# Reshaping a minibinder for a Kaistella DUF4369 protein

The binder covers two kinds of surface on its target, a DUF4369 domain-containing protein from Kaistella. One is a helical stretch rich in leucine and phenylalanine. The other is a neighbouring patch of strands and loops bearing tyrosines and charged groups.

Target sequence: MVLRIKDTKQNNFVISNLESLENLFQGFFVTFKKKLMRLLSTLFIFAVILGCQSETRENPRAYVEGKITETKLEFAKIKVLIKSDNAIVAETIPNGSGDFTLSGPLLSDSFSLVFNAKIKSFKASKSGSSISTDSLQILIPAGTNYITFNEIKLK

Starting binder, with three helices and 68 residues: SAGEFMEKLVERAERALERMRQEPQKAEETIKELRHEFKELAVGFNPDVIAFIDKEFDGFLEELRKLQ

Predicted structure:
């Protein structure tokens, strides 16, 4: 909110603008720290209630988040799938902003993200992913269970 | 384990708080990076935990943007 620090009653508009900005950030920081500690406490309660799920799971899961930033299709007509060991283990459709999330069991060490349109390019949170020969899949290497695609462009 | 999960979260939170103190101009970047790290650590839990983390961090970012 830009105009707040510019409340321009003429005699006061220069009073302590830099001090006011520093004080506002310090107030934010104190509040953020408190809320972050409360968040940690809540996550601890979740972890205790849910138990040690990662230690008792037989198979890991793939978890993918992404955003389709360019496409000729309407988002409602786009299908996003996870394929592992030649089986489709998850499917979703992007929302109206092009954002999607999906997860499924890993049936092998690696998985791919499959689209119903050809992939032009992508940007990922982790390195090592590549576009398949037919341009319909992003191949995610073994050892990556969670990945974010900040940008996916479809032809 | 719950203890290992919490140790990693606390470590990330402490680093983010120190970075925000040292580099307040990068506070939004720091909060976004912390969000990603929390979600990455929580990936083995119920998807509702991921959604809760997103909701809380959206609140943090909204409050920060009011200063800008």

All structures and changes in binding here are computed, not measured. Each mutant is made from the best design so far, the incumbent, and compared with it. Swaps always refer to binder residues.

## G44N + E63D

Swapped into the incumbent, G44N + E63D leaves predicted binding about the same. The binder's loop residue 44 trades a hydrogen bond to the backbone of target R57 for one to that of R61. In helix 3, D63 stays against target F28 and gains a salt bridge with K35. New polar contacts need not bring a net gain, and neither swap is kept.

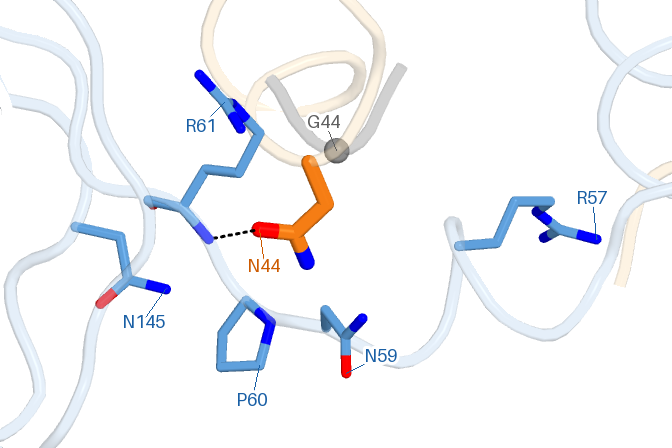
G44N near target R57 and R61, with the old side chain gray, the new one orange and target residues blue. Here and below, any dashes link polar atoms that lie close in one sampled model; the text goes by what most predictions agree on, which may be fewer bonds.

## L9V + L67K

The modelled interaction between the target and L9V + L67K suffers. In helix 1, the shorter V9 keeps target L40 but loses L43. Near the end of helix 3, L67 lay against target L24, F25 and F28, whereas lysine reaches only F28. Charge probably suits this greasy patch poorly, though either swap could contribute.

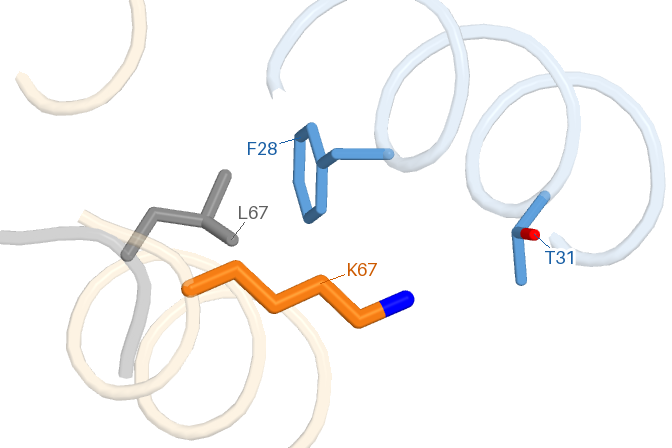
L67K near target F28 and T31, with the old binder laid onto the new pose.

## A2P + M20F + F57M + L67E

This mutant's predicted affinity drops sharply, and no reliable bound arrangement emerges. The original residues all met nonpolar target side chains: A2 met A47, M20 met F29 and F32, and F57 met L39. Another charge at binder position 67 is one suspect among four.

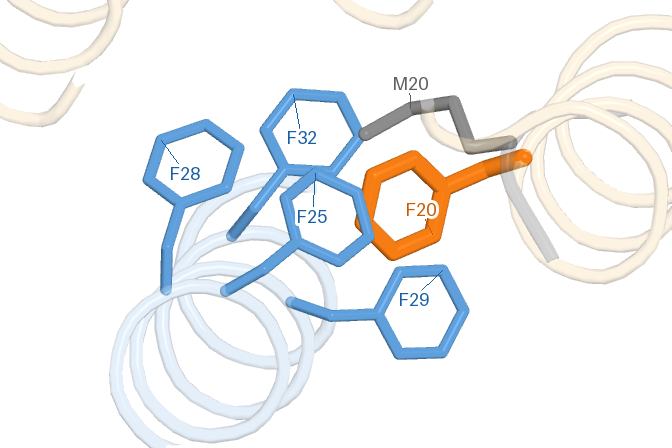
M20F laid onto the earlier pose, beside target F25, F28, F29 and F32.

## G44N + I50M

With G44N + I50M applied, predicted binding is enhanced, making this the incumbent. N44 again bonds to the backbone of target R61 and now also touches T56 and P60. In helix 3, M50 preserves isoleucine's contact with target Y63, while binder K39 gains a hydrogen bond to target Y146. G44N brought no gain alongside E63D, so methionine or the pairing may be what helps.

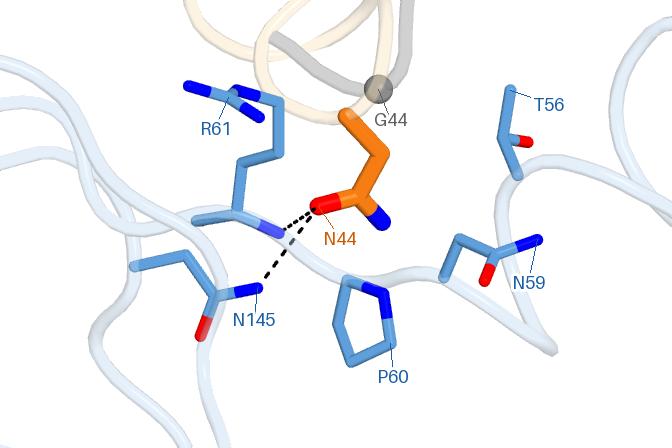
G44N among target T56, P60 and R61.

## H36E + F38H

These helix 2 swaps stabilize the modelled complex, and both are carried forward. E36 keeps histidine's contact with target Y146 and adds a hydrogen bond, a natural role for a carboxylate beside tyrosine. F38 touched target L36, L39, L40 and L43, but H38 touches only L40. Gains around Y146, which binder M50 now also reaches, may outweigh that loss.

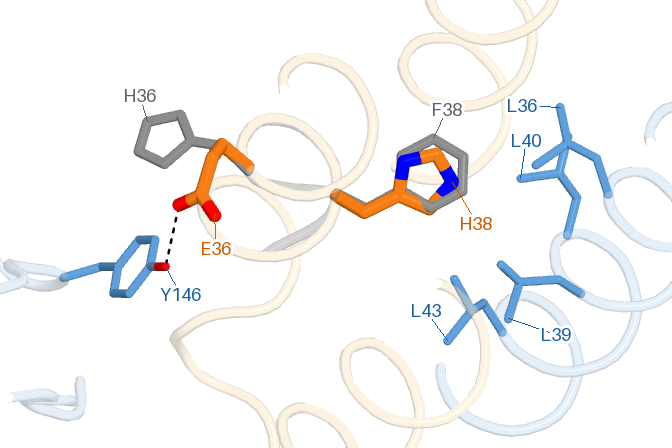
H36E and F38H with target L36, L39, L40, L43 and Y146.

## L9M + A13E + I31M + L64I

Four swaps are made together, and the computed outcome is a steep decline. Binder M9 loses target L43, M31 loses F28, and I64 loses F25. In helix 1, E13 puts a carboxylate against target L36 and L40, where alanine touched L36. Burying charge while thinning hydrophobic contact plausibly explains the drop.

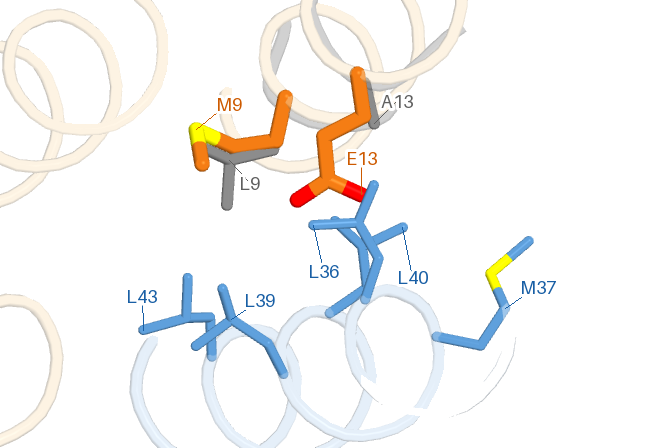
A13E and L9M near target L36, L40 and L43.

## L17F + E36A + D54Q + L67V

Swapped into the incumbent, this set severely impairs predicted binding, leaving no trustworthy pose. Binder L17 sat among target F29, F32, K33 and L36, where a ring may not fit. Alanine cannot make E36's hydrogen bond, and valine has less reach than L67. Removing D54's likely repulsion with target E65 does not rescue the combination.

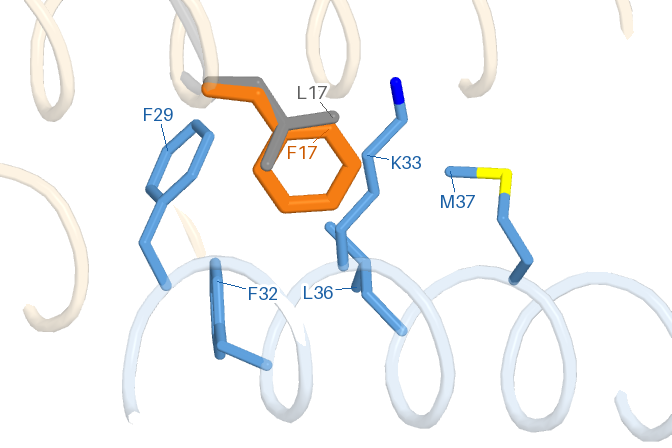
L17F laid onto the earlier pose, among target F29, F32, K33 and L36.

## P24H + F60I

The predicted interaction suffers badly with P24H + F60I, and the binder cannot be placed with confidence. Its P24, in the first loop, touched target F25, while F60 in helix 3 spanned F32, K35, L36 and L39. Losing either proline's rigidity or the broad aromatic ring could be responsible.

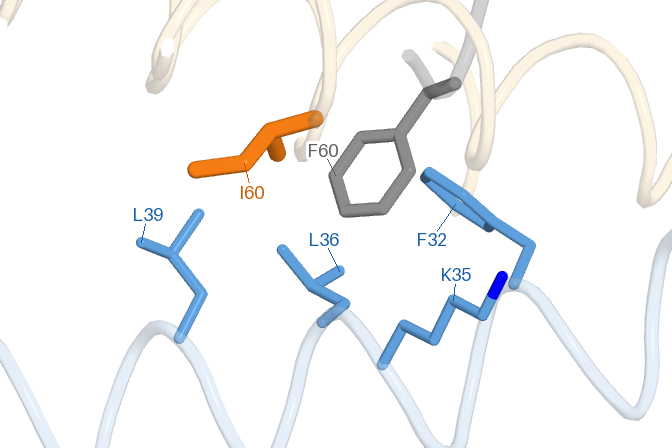
F60I laid onto the earlier pose, facing target F32, K35, L36 and L39.

## A2N + L9V

The A2N + L9V mutant's predicted affinity decreases. In helix 1, N2 gains a hydrogen bond to the backbone of target A47 but gives up alanine's contact with V48. V9 again loses target L43, and binder M6 and H38 both lose target L40. Here the new bond apparently fails to offset looser packing.

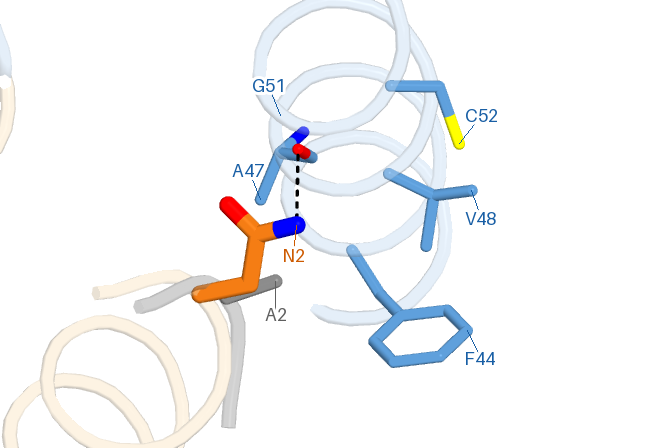
A2N near target F44, A47 and V48.

## N44W + P47S

With N44W + P47S applied, predicted binding is greatly reduced. W44 rests against target R57, giving up P60 and the backbone bond to R61. At the start of helix 3, serine loses proline's contact with target S103. Distant binder residues A2 and F5 also lose contacts, suggesting that this corner helps seat the whole binder.

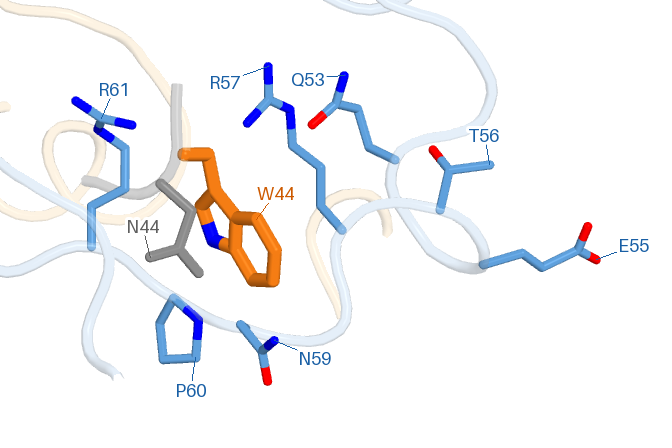
N44W near target R57, P60 and R61.

## L17N + L67R

This pair strongly destabilizes the modelled complex, and no dependable pose is found. Both binder leucines lay against phenylalanine-rich parts of the target. Polar asparagine and charged arginine would probably pay to shed water there, with little bonding in return.

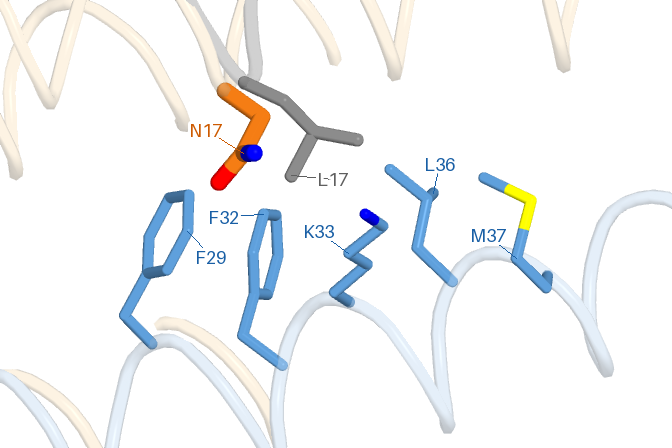
L17N laid onto the earlier pose, near target F29, F32, K33 and L36.

## F45K + E63D

With F45K + E63D, the computed outcome is a large decline and an uncertain placement. The binder's loop residue F45 covered target A47 and L50, while E63 touched F28 and had by now paired with K35. Since E63D was tolerated earlier, lysine on a nonpolar surface is the likelier cause.

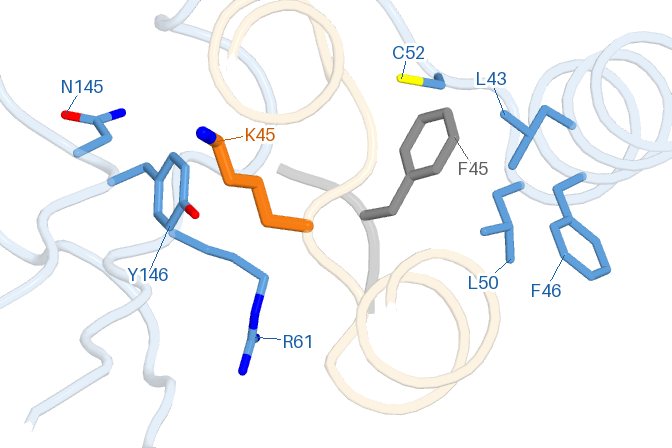
F45K laid onto the earlier pose, near target L43, F46 and L50.

## A2N + L9V + A51R + E63D

Swapped into the incumbent, these four boost predicted binding, and all are kept. N2 and V9 make the same contacts as when that pair fared worse alone. In helix 3, R51 only grazes target Y63, where alanine had no stable contact, and D63 retains glutamate's partners. Adding A51R + E63D therefore reverses the outcome, but the contacts do not clearly explain why.

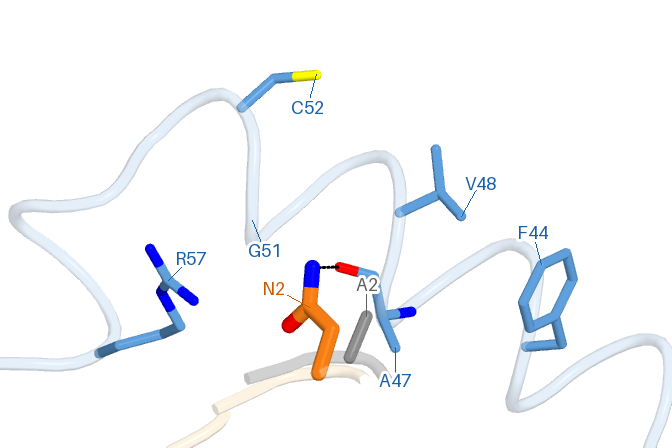
A2N near target A47, V48 and G51.

## N2A + F52P

The modelled interaction suffers heavily with N2A + F52P, which yields no credible pose. Alanine at binder position 2 served in earlier incumbents, so suspicion falls on proline. It removes a ring that contacted target L39, T42, L43 and F46, and it probably distorts helix 3.

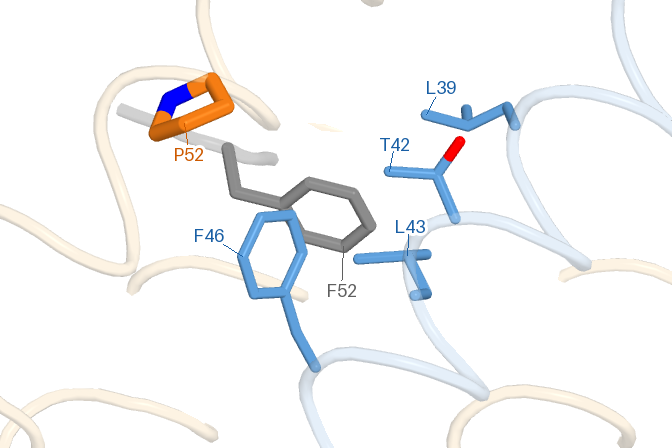
F52P beside target L39, T42, L43 and F46.

## E36M + E56Q

This mutant's predicted affinity falls. M36 still touches target Y146 and removes a like charge near E65, but it loses the hydrogen bond. In helix 3, Q56 keeps glutamate's contact with target L39. The missing bond is a plausible cause, though binder F52 also loses target L43.

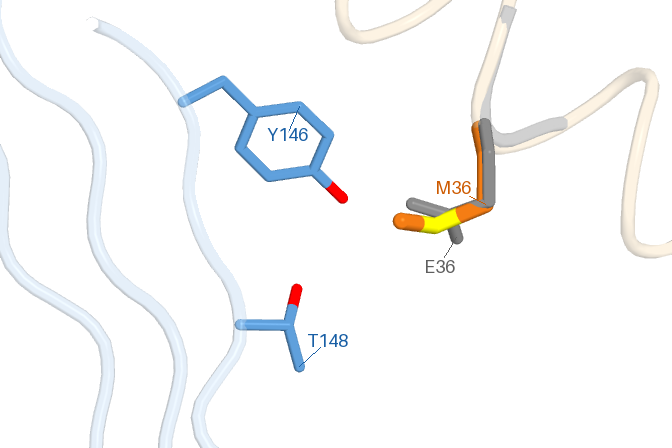
E36M near target Y146 and T148.

## E40L + I53V

With E40L + I53V applied, predicted binding is much reduced. In helix 2, E40 formed a salt bridge with target K126 and touched Y146; leucine holds neither. Binder E36 also loses its hydrogen bond, while V53 in helix 3 keeps isoleucine's contact with target L43. Disruption of the polar network seems the likeliest explanation.

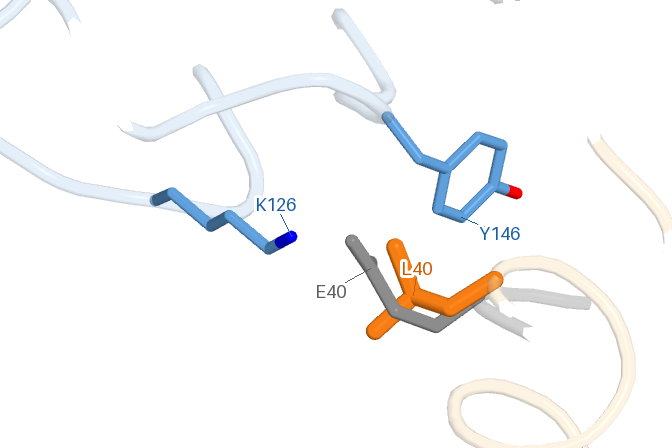
E40L near target K126 and Y146.

## What this target wants from a binder

The best design carries A2N + L9V + H36E + F38H + G44N + I50M + A51R + E63D. Its interface is confidently modelled, and it is predicted to bind far better than the starting binder.

Final sequence: SNGEFMEKVVERAERALERMRQEPQKAEETIKELREEHKELAVNFNPDVMRFIDKEFDGFLEDLRKLQ

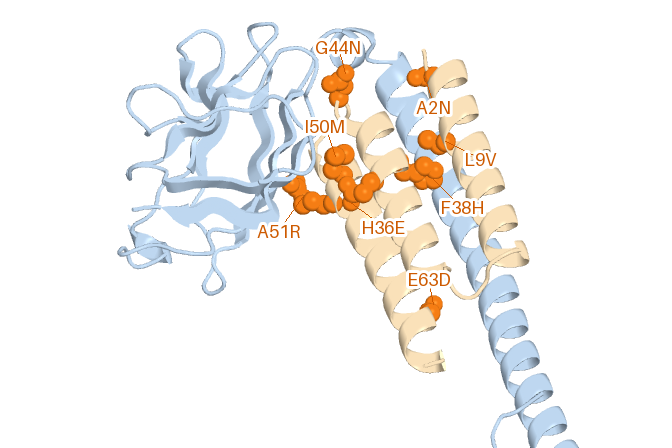
The final complex, with the target pale blue, the binder pale orange and changed side chains as orange spheres.

Against the target's helical stretch, the predictions favor keeping the binder's nonpolar side chains: leucines at 17 and 67, and phenylalanines at 45, 52 and 60. Some trimming is tolerated in the right company, as at binder positions 9 and 38.

Against the strands and loops, they favor matched polar groups: binder E36 and K39 bonding to target Y146, K39 pairing with E65, E40 pairing with K126, and N44 bonding to the R61 backbone. Binder M50 adds nonpolar contact with both target tyrosines, Y63 and Y146.

They disfavor new charges facing the hydrophobic surface, proline within helix 3, and greasy replacements for the binder's E36, E40 or N44. Because every mutant combines swaps, these preferences remain inferences, and a swap's predicted value can depend on its partners.